# Designing an antibody against a bacterial toxin

The target is the toxin component of a bacterial toxin-antitoxin system.

Target sequence: MKQKYFDWSEEKNNLLKKERNISFEEVLLAISEGHILDILSHPRKERYPGQKIFVIEIEEYAYLVPFIEDKEKIFLKTIIPSRKATKKYIVERRRS

Starting antibody Fv, numbered sequentially along each chain: VH: QITLKESGPTLVKPTQTLTLTCTVSGFDLDFYQIHWIRQPPGKALEWLGVIILSILRNYNAAFMSRLTITKDNSKNQVVLTMNNMDPVDTATYYCARVSKGYRVFDYWGQGTLVTVSS VL: DIQMTQSPSSLSASVGDRVTITCKASQDISIRLAWYQQKPGKAPKLLIYDASSRHTGVPDRFSGSGYGTDFTFTISSLQPEDIATYFCQQYKIQYRTFGQGTKLEIK

All structures and binding effects here are computed and scored by a model, not measured.

## Step 1

Problem: What do heavy Ile55→Asn and light Ile93→Thr do?

Solution: They are predicted to strengthen binding and enter the running best. Heavy Asn55 gives up isoleucine's packing against target Phe6 and Ile74, stays against Lys4, and hydrogen-bonds to the Lys71 backbone. A polar amide may suit this spot, though the credit could be shared. Light position 93 grazes target Glu33 either way.

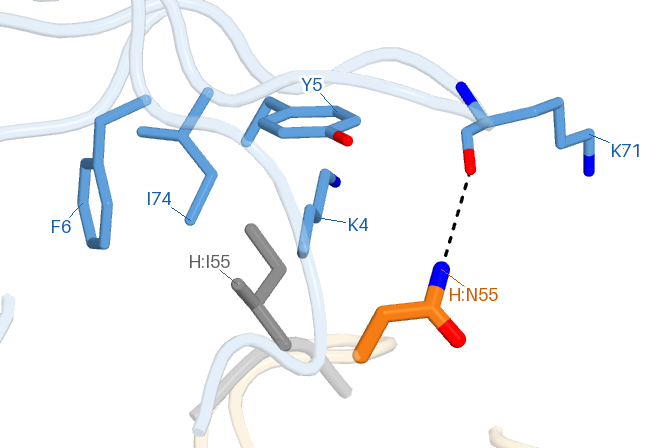
Heavy Ile55→Asn is shown with the old side chain gray, the new orange, and target Lys4, Phe6, Lys71 and Ile74 blue. These views use one predicted model apiece and draw its polar contacts as dashes; the discussion ignores those that don't recur across predictions.

## Step 2

Problem: How do heavy Arg103→Leu and light Ser53→Asn fare?

Solution: Predicted binding is stronger, so both stay. Heavy Leu103 keeps contact with target Leu37 but loses hydrogen bonds to Gly34 and His35 and a salt bridge to Glu57. Removing a positive charge beside target Arg93 may compensate. So may light Asn53, which hydrogen-bonds to target Ser96.

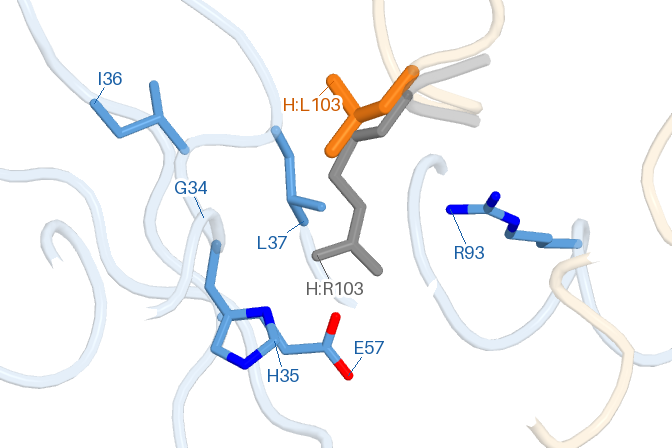
Heavy Arg103→Leu appears with target Gly34, His35, Leu37, Glu57 and Arg93.

## Step 3

Problem: What follows from heavy Gly101→Leu with light Thr93→Lys?

Solution: The modelled interaction gets much weaker, and both are dropped. In CDR-H3, heavy Leu101 reaches target Lys88 and Tyr89 but loses glycine's backbone hydrogen bond to Leu37. A side chain may prevent that close approach. Light Lys93 still only grazes target Glu33.

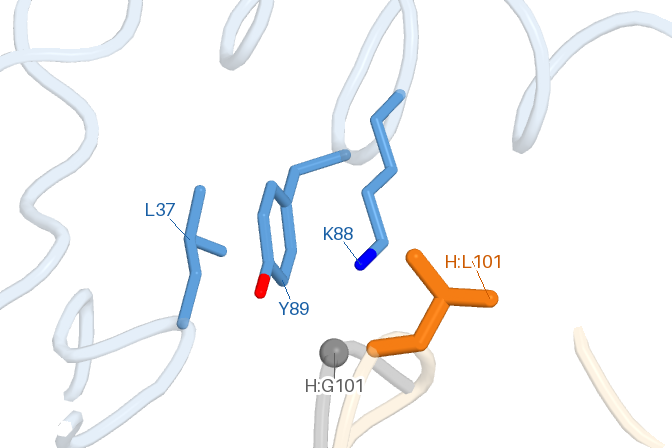
Heavy Gly101→Leu appears with target Leu37, Lys88 and Tyr89.

## Step 4

Problem: What does heavy Tyr102→Leu do?

Solution: It is predicted to be neutral and is not kept. Leucine still rests against target Arg93, although a backbone hydrogen bond to it disappears. The aromatic ring seems dispensable.

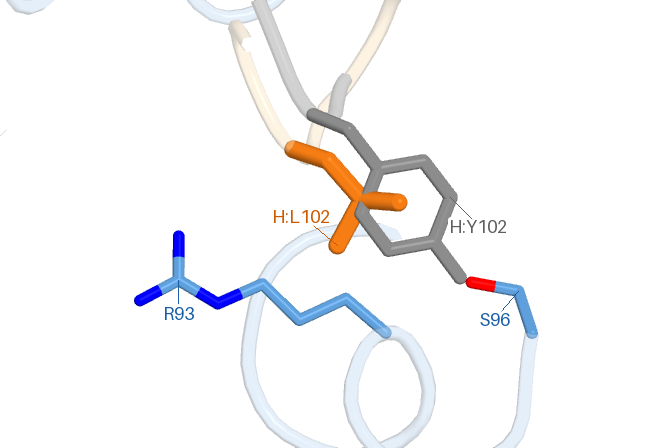
Heavy Tyr102→Leu appears with target Arg93 and Ser96.

## Step 5

Problem: How does light Ser52→Gly affect binding?

Solution: Predicted binding is about the same, so serine stays. It only brushes target Ser96, which probably leaves glycine little to lose.

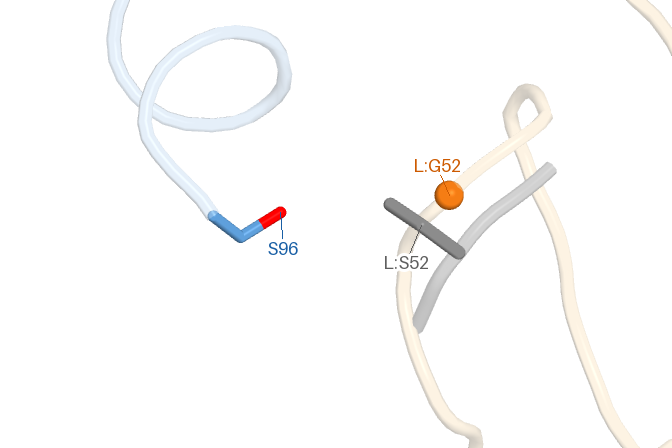
Light Ser52→Gly appears with target Ser96.

## Step 6

Problem: What about light Ile31→Tyr with light Arg32→Tyr?

Solution: The pair is predicted to be deleterious and is discarded. In CDR-L1, light Tyr31 gains packing against target Arg93 and Arg94, while light Tyr32 touches that same Arg93 without arginine's like charge. These contacts do not explain the loss.

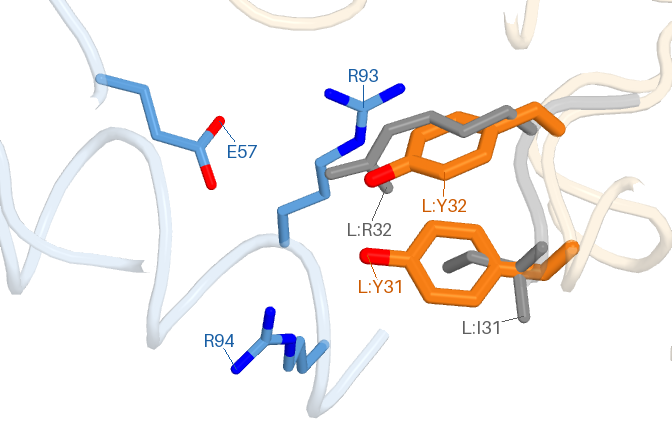
Light Ile31→Tyr and Arg32→Tyr appear with target Glu57, Arg93 and Arg94.

## Step 7

Problem: What does light Ile31→Tyr do alone?

Solution: It is level by the score and is not adopted. Neither side chain touches the target steadily. This suggests that the previous loss involves replacing light Arg32.

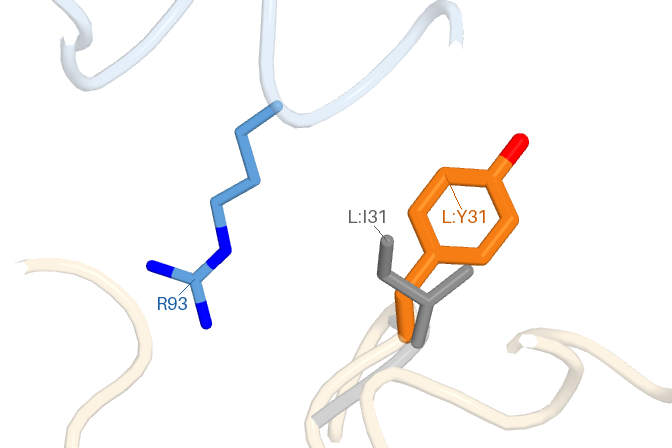
Light Ile31→Tyr appears with target Arg93.

## Step 8

Problem: How do heavy Asp30→Glu and heavy Asn58→Phe fare?

Solution: The modelled interaction gets stronger, and both join the running best. The longer heavy Glu30 retains the salt bridge to target Lys52 and now lies against it too. Heavy Phe58 covers target Ile31 and Ser32, where asparagine only skimmed Ser32. Either replacement could help by burying more surface.

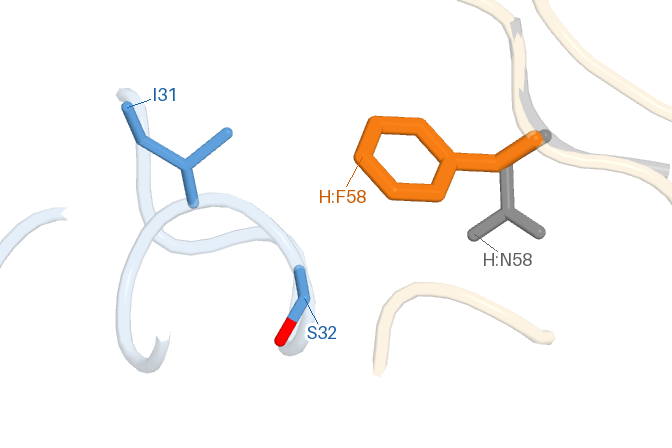
Heavy Asn58→Phe appears with target Ile31 and Ser32.

## Step 9

Problem: What follows from heavy Phe58→Arg with heavy Tyr102→Val?

Solution: They are predicted to weaken binding, so neither stays. Heavy Arg58 trades ring packing against target Ile31 and Ser32 for a hydrogen bond to the Ser32 backbone, plausibly a poor exchange. Heavy Val102 still touches target Arg93 but may also contribute.

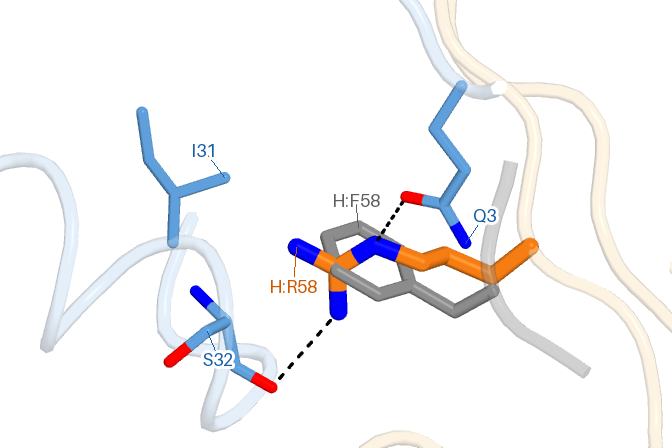
Heavy Phe58→Arg appears with target Gln3, Ile31 and Ser32.

## Step 10

Problem: What about heavy Phe58→Met with heavy Gly101→Leu?

Solution: This design is far inferior by the score and is dropped. The antibody shifts, and heavy Met58 meets target Gly34 instead of Ile31 and Ser32. Backbone pairing breaks between heavy Leu101 and target Leu37, as in step 3, and between light Gln94 and target Glu33.

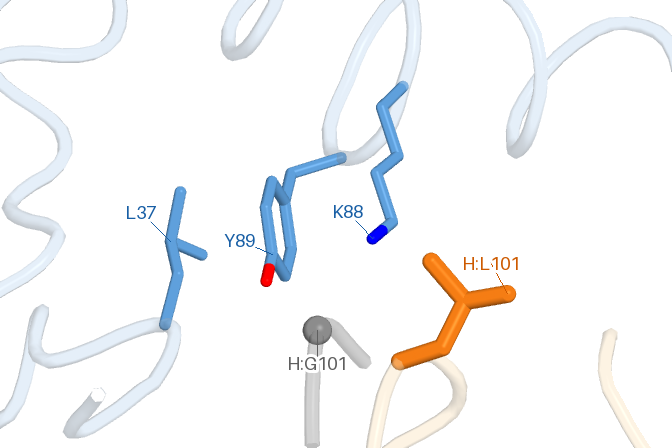
Heavy Gly101→Leu appears with target Leu37, Lys88 and Tyr89.

## Step 11

Problem: What does heavy Ser54→Pro do?

Solution: It is predicted to be beneficial and is carried forward. Serine's hydrogen bonds to target Glu69 vanish, but heavy Asn55 gains one to the target Asp70 backbone, and heavy Leu56 settles against target Ile31 and Phe54. Proline restricts the backbone and may hold CDR-H2 in a shape that serves these neighbors.

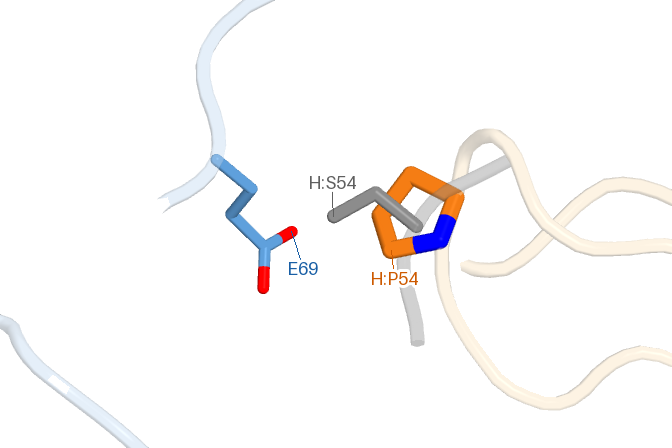
Heavy Ser54→Pro appears with target Glu69.

## Step 12

Problem: How does light Ile31→Tyr fare on this running best?

Solution: Predicted binding hardly changes, so isoleucine stays. Tyrosine now contacts and hydrogen-bonds to target Arg94, but heavy Tyr102 loses its bond to target Ser96, perhaps offsetting the gain.

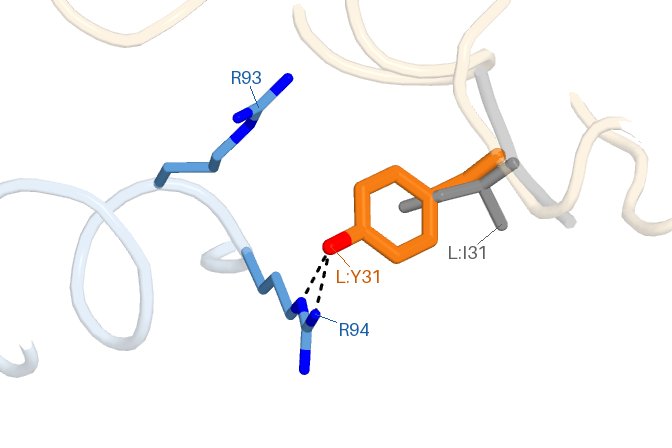
Light Ile31→Tyr appears with target Arg93 and Arg94.

## Step 13

Problem: What if heavy Arg57→Ala accompanies light Ile31→Tyr?

Solution: The pair is predicted to be neutral and is left out. Light Tyr31 again engages target Arg94. Heavy Arg57 only brushes target Gln3, so trimming it probably costs little.

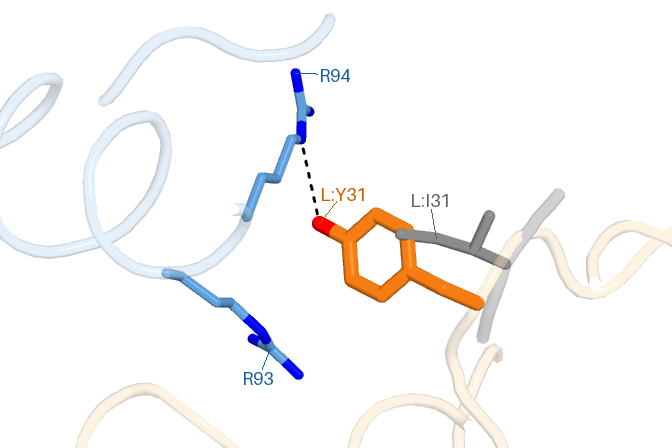
Light Ile31→Tyr appears with target Arg93 and Arg94.

## Step 14

Problem: What do heavy Phe31→Glu and heavy Phe58→His do?

Solution: Predicted binding is much weaker, and both are rejected. Heavy Glu31 abandons the patch of target Ile39, Leu40, Ser41 and Lys52, whose nonpolar surface probably suits a carboxylate poorly. Heavy His58 swaps packing against target Ile31 for a hydrogen bond to its backbone. The antibody also shifts, unpairing heavy Gly101 from target Leu37.

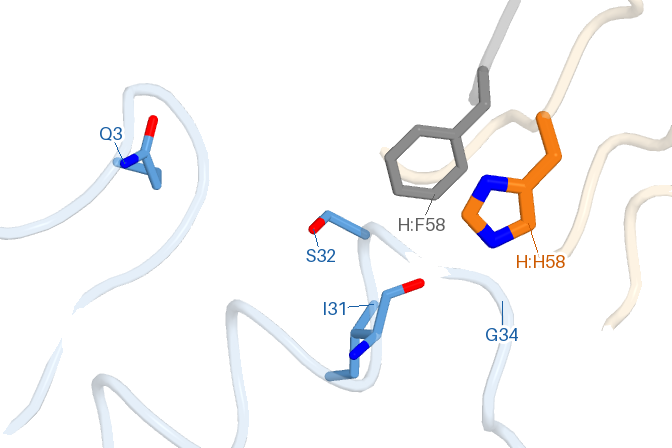
Heavy Phe58→His appears with target Gln3, Ile31, Ser32 and Gly34.

## Step 15

Problem: How does light Tyr91→Lys affect binding?

Solution: The modelled interaction is about as strong, and tyrosine stays. Neither residue makes steady contact with the target from this CDR-L3 position.

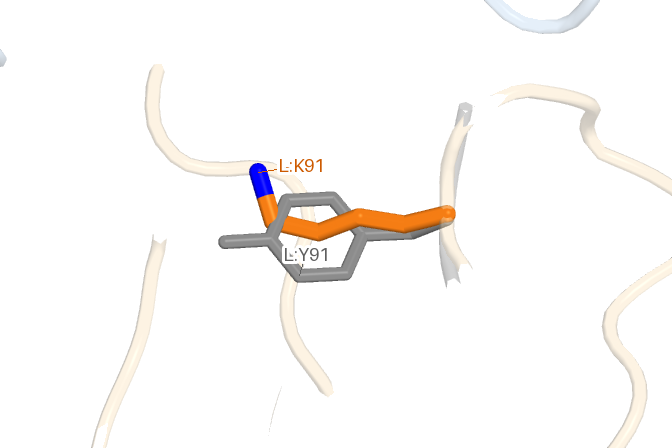
Light Tyr91→Lys appears with no target residue close enough to draw.

## Step 16

Problem: What about light Gln94→Phe with light Tyr95→Pro?

Solution: They are comparable to the running best by the score and are not kept. Light Phe94 still lies against target Glu33 and Gly34 but loses hydrogen bonds to Ile31 and Glu33. A new bond from light Arg96 to target Gly34 may compensate. Light position 95 makes no steady contact either way.

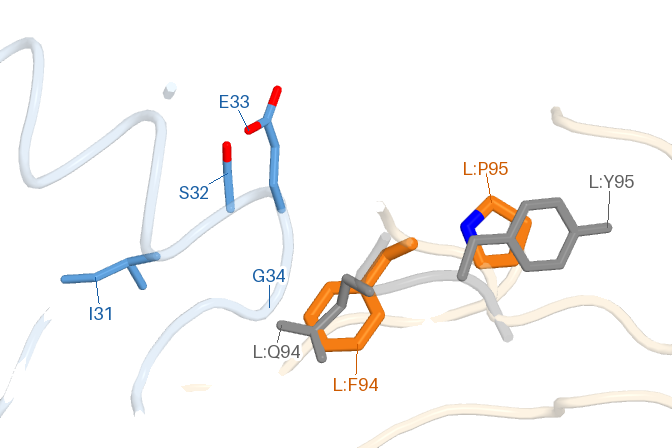
Light Gln94→Phe and Tyr95→Pro appear with target Ile31, Ser32, Glu33 and Gly34.

## Step 17

Problem: What does heavy Phe31→Met do?

Solution: It is predicted to be neutral, and phenylalanine stays. Methionine covers the same target residues, Ile39, Leu40, Ser41 and Lys52, suggesting that hydrophobic bulk matters here more than aromaticity.

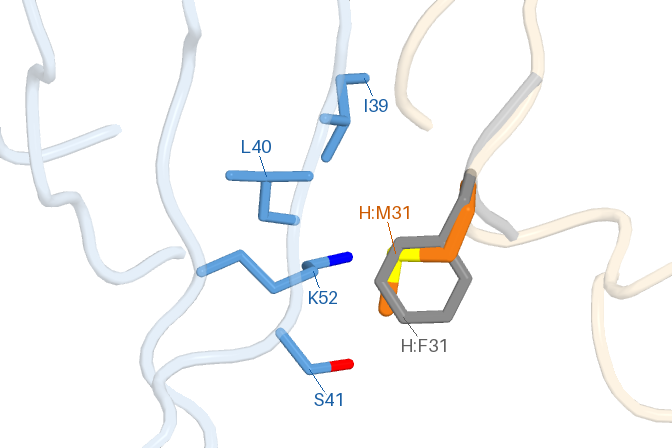
Heavy Phe31→Met appears with target Ile39, Leu40, Ser41 and Lys52.

## Step 18

Problem: How do heavy Gly101→Trp and heavy Tyr102→Gln fare?

Solution: They are predicted to weaken binding greatly and are discarded. Heavy Trp101 reaches target Lys88 and Arg93 but, like leucine, forfeits the backbone bond to Leu37. Heavy Gln102 also loses tyrosine's packing against target Arg93.

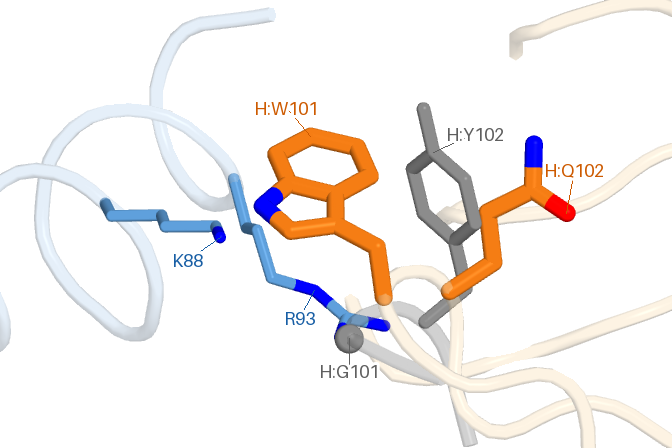
Heavy Gly101→Trp and Tyr102→Gln appear with target Lys88 and Arg93, the old binder overlaid on the new pose.

## What the predictions favor

The overall best design comes from step 11, with far stronger predicted binding than the start. It carries heavy Glu30, Pro54, Asn55, Phe58 and Leu103, plus light Asn53 and Thr93.

Final sequence: VH: QITLKESGPTLVKPTQTLTLTCTVSGFDLEFYQIHWIRQPPGKALEWLGVIILPNLRFYNAAFMSRLTITKDNSKNQVVLTMNNMDPVDTATYYCARVSKGYLVFDYWGQGTLVTVSS VL: DIQMTQSPSSLSASVGDRVTITCKASQDISIRLAWYQQKPGKAPKLLIYDASNRHTGVPDRFSGSGYGTDFTFTISSLQPEDIATYFCQQYKTQYRTFGQGTKLEIK

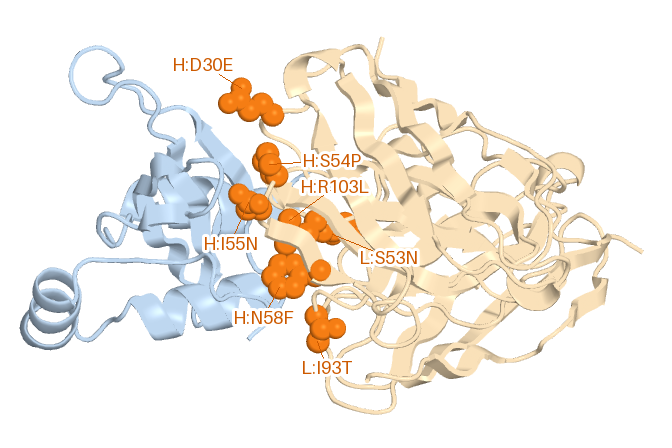
The final complex shows the target pale blue, the binder pale orange, and replaced side chains as orange spheres.

The predictions favor an interface carried mainly by the heavy chain. Hydrophobic side chains suit heavy 31, against target Ile39 and Leu40, and heavy 53, 56 and 58, across the surface around target Ile31 and Phe54. Proline is favored at heavy 54. Heavy Asn55, bonding to the target backbone, and uncharged heavy Leu103 also fit, although each arrives with another replacement.

Complementary charges complete the modelled site: heavy Glu30 and Lys100 meet target Lys52 and Asp38, while light Arg32 and Asp50 meet target Glu57 and Arg93.

Above all, the predictions favor glycine at heavy 101, since every large loss breaks its backbone bond to target Leu37. On the evidence of paired replacements, they discourage bulk there, charged side chains at heavy 31 or 58, and tyrosine in place of light Arg32.